Our target is a bacterial transcriptional regulator of the TetR family.

Here is its sequence: MRLRGQKTTYHHGDLRRGLMEAAMTLIDIRGRHALTMREAARRAGVSEAAPYRHFANLDELLGAVAIEGYEILIDDLEAVGSAKAVRETYLAFARDFPGRYELMFGRLGDRKSATKRKRLAAEVAELTERAGGLAALHGEASLALAGLTP

And here is the minibinder we start from: MEEEKRFIVDVLESLDENGNPVYDTLIIGYYKKKKSKRGRDIYQFIRLLLIKNPEKIEKVLEFLDKFDFAKLSLEEFKEIIKEAKNKYVKQ

Modelled complex:
Amino acid sequence: MRLRGQKTTYHHGDLRRGLMEAAMTLIDIRGRHALTMREAARRAGVSEAAPYRHFANLDELLGAVAIEGYEILIDDLEAVGSAKAVRETYLAFARDFPGRYELMFGRLGDRKSATKRKRLAAEVAELTERAGGLAALHGEASLALAGLTP
Amino acid sequence: MEEEKRFIVDVLESLDENGNPVYDTLIIGYYKKKKSKRGRDIYQFIRLLLIKNPEKIEKVLEFLDKFDFAKLSLEEFKEIIKEAKNKYVKQ
């Protein structure tokens, strides 16, 4: 396996999953602006044409990444029982996965995922009510990611 | 029974002042599949190594190049990365 510029992930038979994992890893380090379909393919170790069998365009890939981000966050929030633990869990997610966090709560043009993303965001809002609510936690997380909190 | 191997060895490059690629970040880890409380498949990233020093990145990549990752178990992958970390990253 040659590593410089040509390999990033190793998968058995699931290109869609491999593309999503390559995308999530890249955006958490460099932000969504670093991601193109070409970069996702290169990092997944496939031809430039291969991603289009699963995603019509970059926005569809980003929509799928956002949905998985919400599902992970919801699972984490459901595993804890106190307002303090909910708050700590939410903030840890944003700290640990900053690029996908910003994607989840930013503007995203993928109409195909829009209804599901809205529903999942509402679930996060419900799960965070006892910890001050989604708007408050989002503001706190955003300030922290910007280096603006003590 | 299919074995789901989700190893990540991701090399991110930037450009130097002459526009030539240079190593910026090496991230190594794997995605672990688990079931959520609601029965959903969730894939969690487990980071094994993060390096931003270009010279250390080059040495780790050269070390890893001698392995065929498609043939490795997860435990073998973890041990190889631990060895790379001990040899080329720890001071």
């Amino acid at each position: 396996m040659r590593l410089r510029g040509q390999k990033t992930t190793y998968h058995h038979g699931d290109l869609r999953r491999g593309l999503m994992e390559a995308a999530m890893t890249l955006i958490d380090i460099r932000g969504r602006h670093a991601l193109t379909m070409r970069e996702a393919a290169r990092r997944a170790g496939v031809s430039e044409a291969a991603p289009y069998r699963h995603f019509a365009n970059l926005d569809e890939l980003l929509g799928a990444v956002a949905i998985e981000g919400y599902e992970i966050l919801i699972d984490d929030l459901e595993a804890v029982g106190s307002a303090k633990a909910v708050r700590e869990t939410y903030l840890a997610f944003a700290r640990d996965f900053p690029g996908r966090y910003e994607l989840m709560f930013g503007r995203l043009g993928d109409r195909k995922s829009a209804t599901k993303r809205k529903r999942l965001a509402a679930e996060v809002a419900e799960l965070t009510e006892r910890a001050g609510g989604l708007a408050a936690l989002h503001g706190e997380a955003s300030l922290a990611l910007a280096g603006l909190t003590p | 029974m299919e074995e789901e191997k989700r190893f990540i060895v991701d090399v991110l490059e930037s450009l130097d002042e002459n526009g030539n690629p240079v190593y910026d970040t090496l991230i190594i880890g794997y995605y672990k599949k688990k079931k959520s409380k609601r029965g959903r498949d969730i894939y969690q990233f487990i980071r094994l190594l993060l390096i931003k020093n270009p010279e250390k990145i080059e040495k780790v990549l050269e070390f890893l190049d001698k392995f065929d990752f498609a043939k490795l178990s997860l435990e073998e992958f973890k041990e190889i990365i631990k060895e790379a970390k001990n040899k080329y990253v720890k001071q």

Every structure and every verdict on binding is a prediction drawn from a modelled interface, not a measurement.

## Mutant 1: R40D

Against the target, R40D makes for a binder predicted to be about as good as the start. In the binder's third strand, R40 rests against target E71. Aspartate puts a negative charge beside that glutamate, and hydrogen bonds to target T25 and D75 disappear elsewhere. You might expect a penalty, and the contacts don't explain its absence. The start remains our working design.

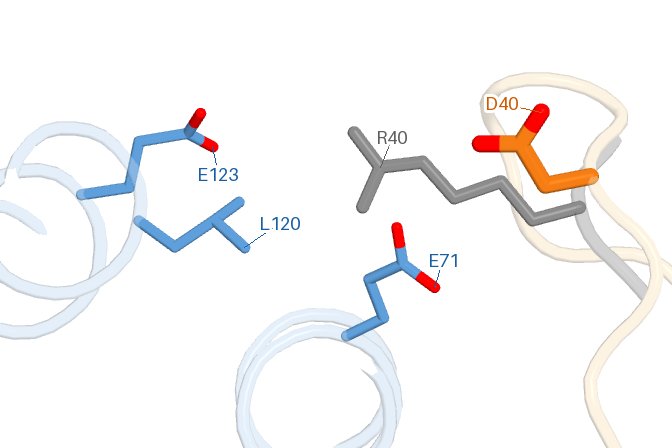
R40D near target E71, L120 and E123, with the old side chain gray, the new one orange and target residues blue. Here and below, any dashes link polar atoms that lie close in one sampled model; a bond that most other predictions lack is treated as absent in the text.

## Mutant 2: K5V

Next to the working design, the K5V mutant is predicted to bind about equally well. In the first strand, lysine lies against target H12, whereas valine only grazes target T9 and Y10. The binder shifts, its F69 gaining target L3 while its I8 loses target T9. That looks like an even trade, and we keep K5.

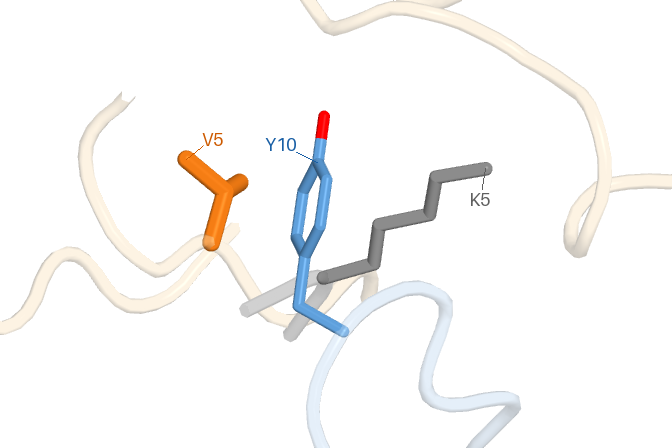
K5V beside target Y10, with the old binder laid onto the new pose.

## Mutant 3: T25V+A70S

Introducing T25V+A70S increases the binder's predicted affinity. Position 25, in the second strand, meets target I29 before and after, but valine replaces a hydroxyl with a methyl, which plausibly suits that greasy neighbor. Loop position 70 has no lasting contact either way. Elsewhere, binder I42 gains target E71, while contacts with target T9, E21 and T25 drop away. We can't divide the credit, and both substitutions go forward.

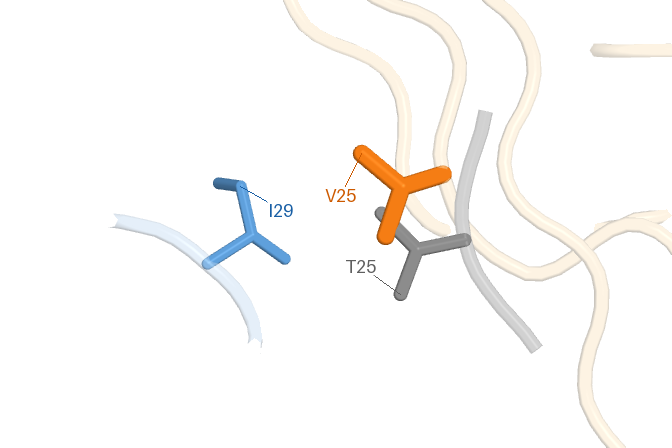
T25V beside target I29.

## Mutant 4: I42F+D65V

In silico, I42F+D65V should lower affinity sharply. Third-strand I42 nestles against target E71, I72 and D75, while D65, in the first helix, merely brushes target R2 and R4. The mutant can't be placed reliably, so we have no new contacts to read. Perhaps the ring is too bulky, though the valine could also be responsible. We take neither.

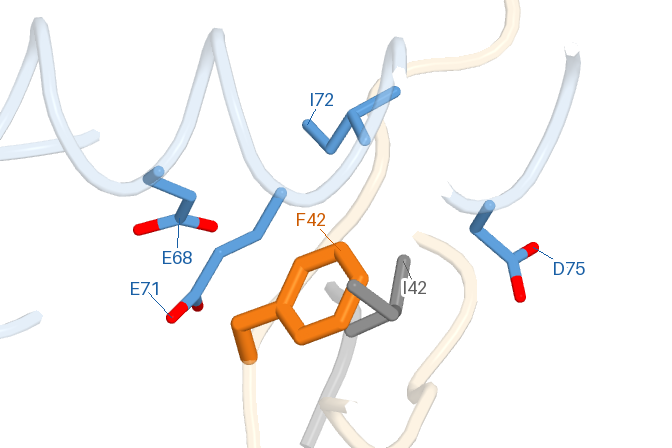
I42F with target E68, E71, I72 and D75.

## Mutant 5: K37R

Against the target, K37R makes for essentially unchanged predicted binding. This loop lysine only skims target D75 and E78. Arginine leans on E78 and adds a backbone hydrogen bond to D75. Other contacts come and go, with no net benefit, so the working design stands.

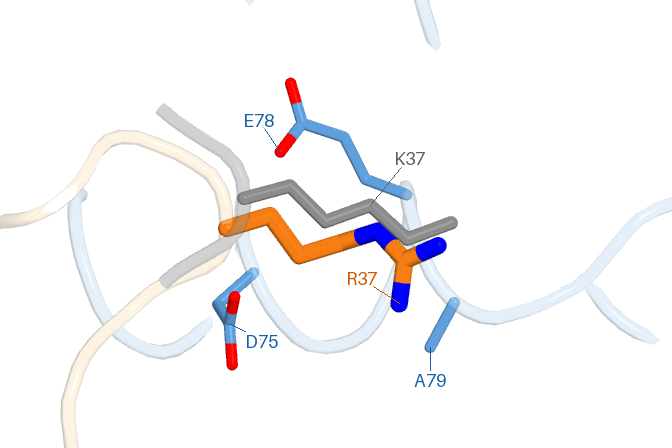
K37R with target D75, E78 and A79.

## Mutant 6: K34F+R47D

Compared with the working design, K34F+R47D is expected to bind far worse. Second-strand K34 forms a salt bridge with target D75, and third-strand R47 just reaches target D96. No trustworthy pose emerges for the mutant. Stripping positive charge from a surface that faces acids is a likely cause, but we can't separate the substitutions. Both are dropped.

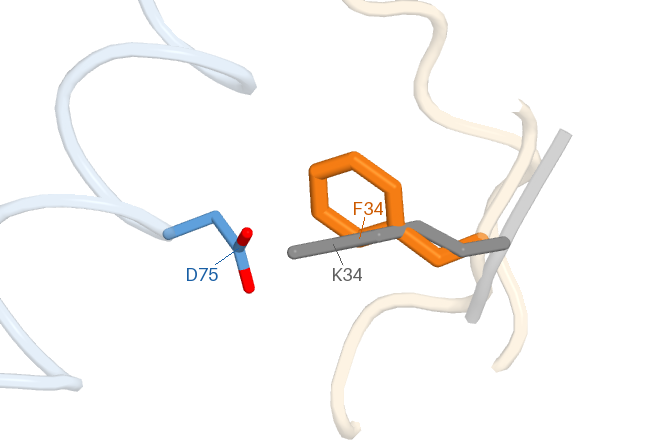
K34F near target D75, with the mutant laid onto the earlier design's pose.

## Mutant 7: I27H+L72N

Introducing I27H+L72N leaves predicted affinity about where it was. In the second strand, histidine sits against target I29 just as isoleucine does, so this spot seems to tolerate a more polar ring. Loop position 72 has no steady partner in either form. Binder R38 also comes near the like-charged target R119. We keep neither substitution.

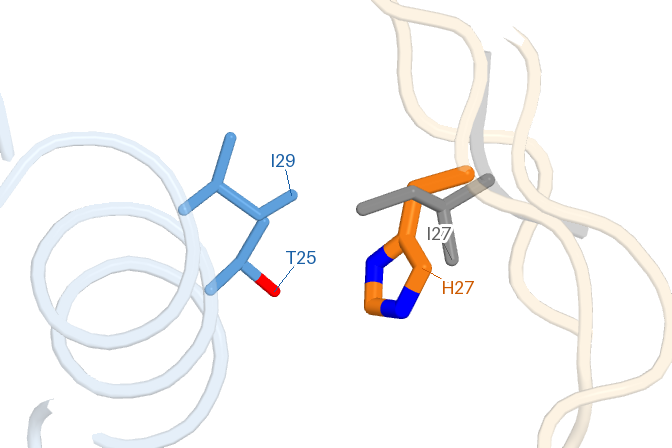
I27H with target T25 and I29.

## Mutant 8: K34E+S70R

By computation, K34E+S70R should weaken binding. Reversing the charge at binder position 34 removes the salt bridge to target D75, and the glutamate finds no replacement. The new loop arginine only glances off target Y10. The lost bridge is the natural suspect, as with K34F, although again a second substitution comes along. We discard the pair.

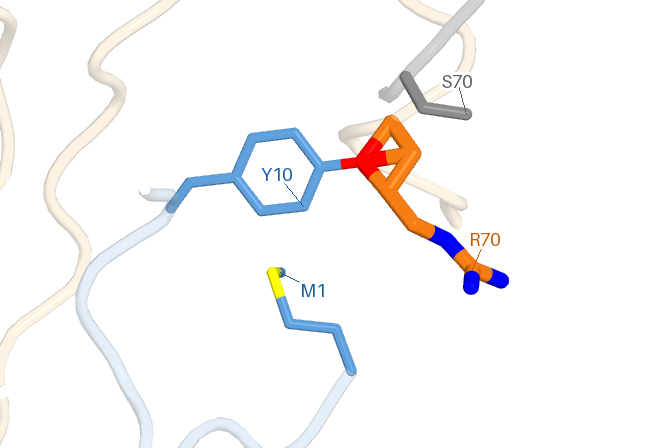
S70R with target M1 and Y10.

## Mutant 9: E4Q+K34R

Against this target, E4Q+K34R makes for a binder of much the same modelled strength. Arginine keeps the bridge to target D75 and extends it to D76, while loop position 4 gives up a faint touch on target H11. Notice the pattern: position 34 seems to want a positive charge, and either lysine or arginine can supply it. We stay with the working design.

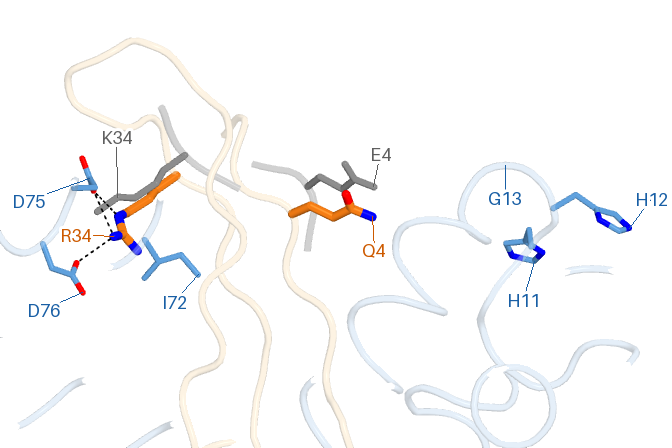
E4Q+K34R with target H11, H12, G13, I72, D75 and D76.

## Mutant 10: Y43H

Next to the working design, the Y43H mutant is predicted to bind better. Both rings, on the binder's third strand, lie against target R17. The smaller histidine may fit more comfortably, but the contacts themselves don't explain the gain. We carry Y43H forward.

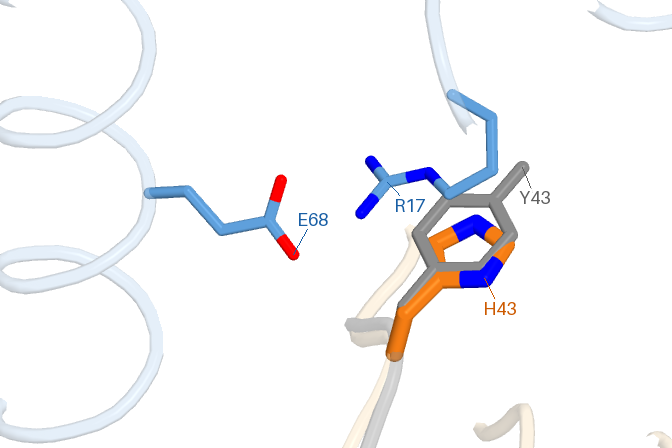
Y43H with target R17 and E68.

## Mutant 11: L50D+F69Y

Introducing L50D+F69Y greatly decreases predicted affinity. Third-strand L50 lightly touches target I29, and loop residue F69 does the same to target T9 and Y10. The mutant has no dependable placement. A charge near hydrophobic I29 could be costly, or could upset the binder's own fold, though we can't clear the tyrosine. Neither substitution stays.

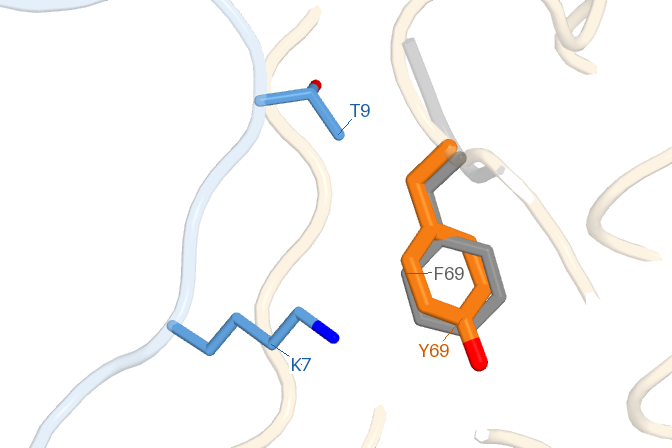
F69Y near target K7 and T9, with the mutant laid onto the earlier design's pose.

## Mutant 12: Y23K

In silico, Y23K should make little difference to affinity. This second-strand tyrosine rests on target R2 and hydrogen-bonds to the backbone of target L3. Lysine loses those contacts, and the pose shifts. So this hold on the target's N-terminal stretch appears dispensable, but with nothing gained we keep Y23.

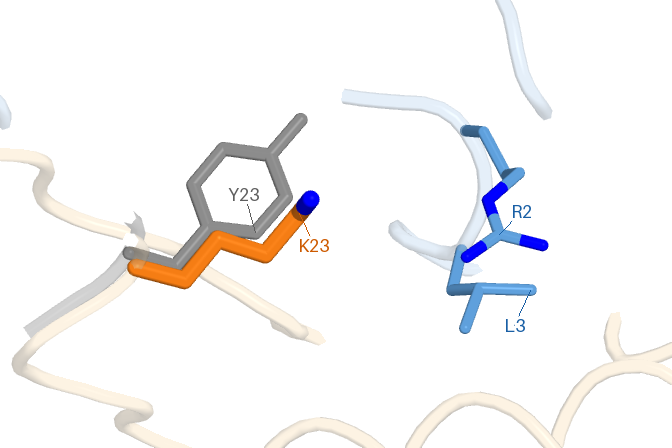
Y23K with target R2 and L3.

## Mutant 13: V11Y+E13D

Against the target, V11Y+E13D makes for a binder predicted to be no better or worse. Both sit in the first strand. Position 11 stops touching target L3 and R4, and position 13 moves its salt bridge from target R4 to R42. Their backbone hydrogen bonds, to target R43 and R30 respectively, survive, and binder V9 and F69 pick up target L3, which may compensate. We pass on the pair.

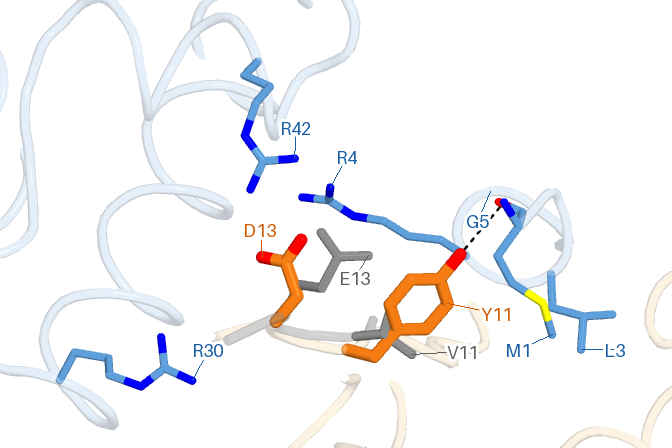
V11Y+E13D with target M1, L3, R4, G5, R30 and R42.

## Mutant 14: S36H+R40H

Set beside the working design, S36H+R40H is expected to bind far more weakly. Small S36, in the second strand, tucks against target D75, whereas histidine there only grazes target E71. At binder position 40, histidine keeps hold of E71 and hydrogen-bonds to it, but loses the salt bridge that arginine now makes with target E123. Since R40D was tolerated earlier, suspicion leans toward S36H, though nothing isolates it. We drop both.

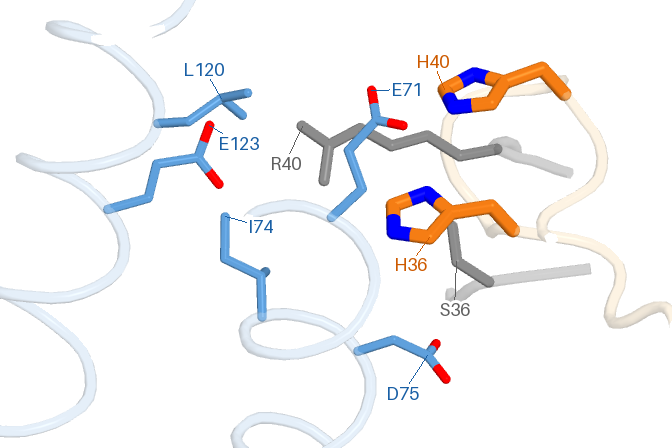
S36H+R40H with target E71, I74, D75, L120 and E123.

## Mutant 15: Q44K

Introducing Q44K increases the binder's computed affinity. Glutamine, in the third strand, scarcely reaches target D76. Lysine lays its chain along target I72 and D75 and forms salt bridges with D75 and D76. A hydrocarbon stem with a positive tip seems well matched to this patch, and Q44K joins the working design.

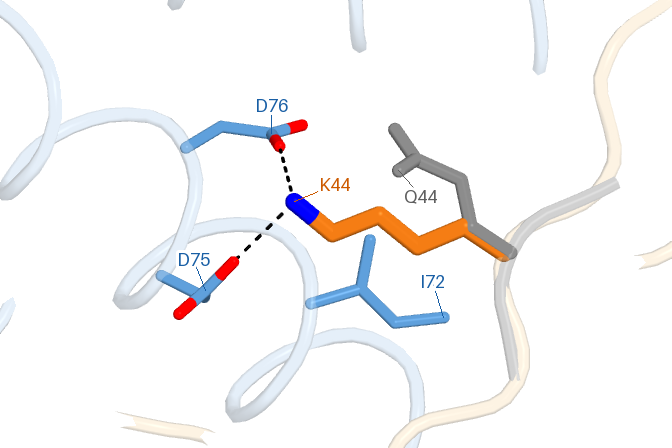
Q44K with target I72, D75 and D76.

## Mutant 16: K5I+K37R

In the model, K5I+K37R should raise affinity. First-strand position 5 has no steady target contact before or after. At loop position 37, a hydrogen bond to the backbone of target E78 gives way to packing against that residue. Elsewhere, binder H43 gains a backbone hydrogen bond to target E68, while contacts with target L26 and M1 are lost. K37R alone was neutral in an earlier design, as was K5V, so the gain may depend on isoleucine, the pairing or the changed background. We keep both.

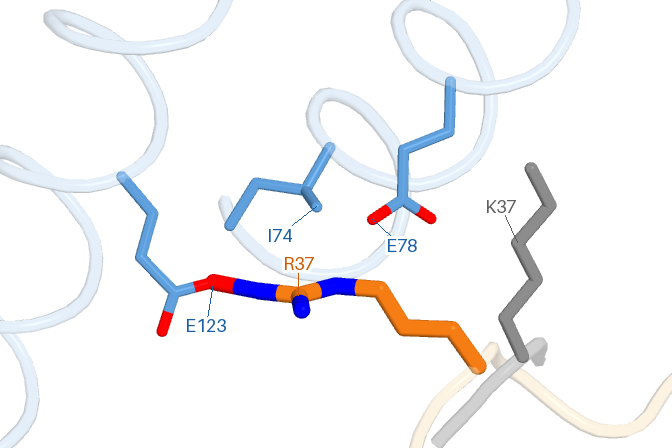
K37R with target I74, E78 and E123.

## What this target wants

The best design carries K5I+T25V+K37R+Y43H+Q44K+A70S. It is predicted to bind far better than the start, and its interface is modelled with confidence.

Here is its sequence: MEEEIRFIVDVLESLDENGNPVYDVLIIGYYKKKKSRRGRDIHKFIRLLLIKNPEKIEKVLEFLDKFDFSKLSLEEFKEIIKEAKNKYVKQ

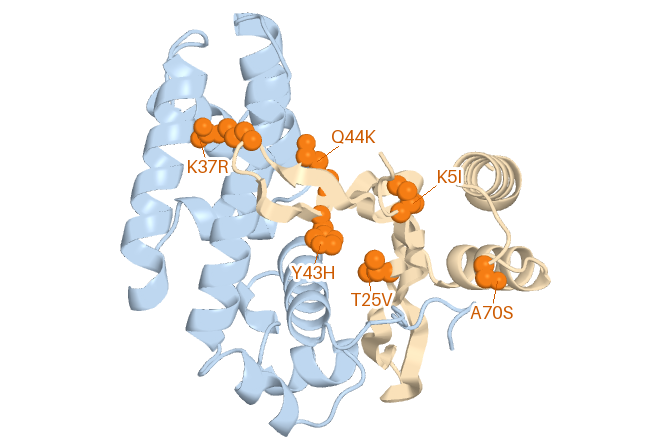
The final complex, with the target pale blue, the binder pale orange and side chains that differ from the start as orange spheres.

So what do the predictions favor? First, long, positive side chains facing the target's acids: binder K34 and K44 at target D75 and D76, with binder R37, R38 and R40 at target E78, E123 and E71. The evidence is cleanest for K44, and the charge at position 40 looks less essential.

Second, they favor modest hydrophobic side chains, with binder L12, V25 and I27 around target I29, and binder I42 against target I72. Histidine is tolerated at binder position 27 and preferred over tyrosine at 43, beside target R17. Binder D10, D24 and R6 pair with target R43, R30 and E21, though these positions were never varied.

Finally, the predictions caution against losing the positive charge at binder position 34, adding bulky rings at 36 or 42, and putting an acid at 50. Each of those warnings is inferred from paired substitutions, so hold it with some care.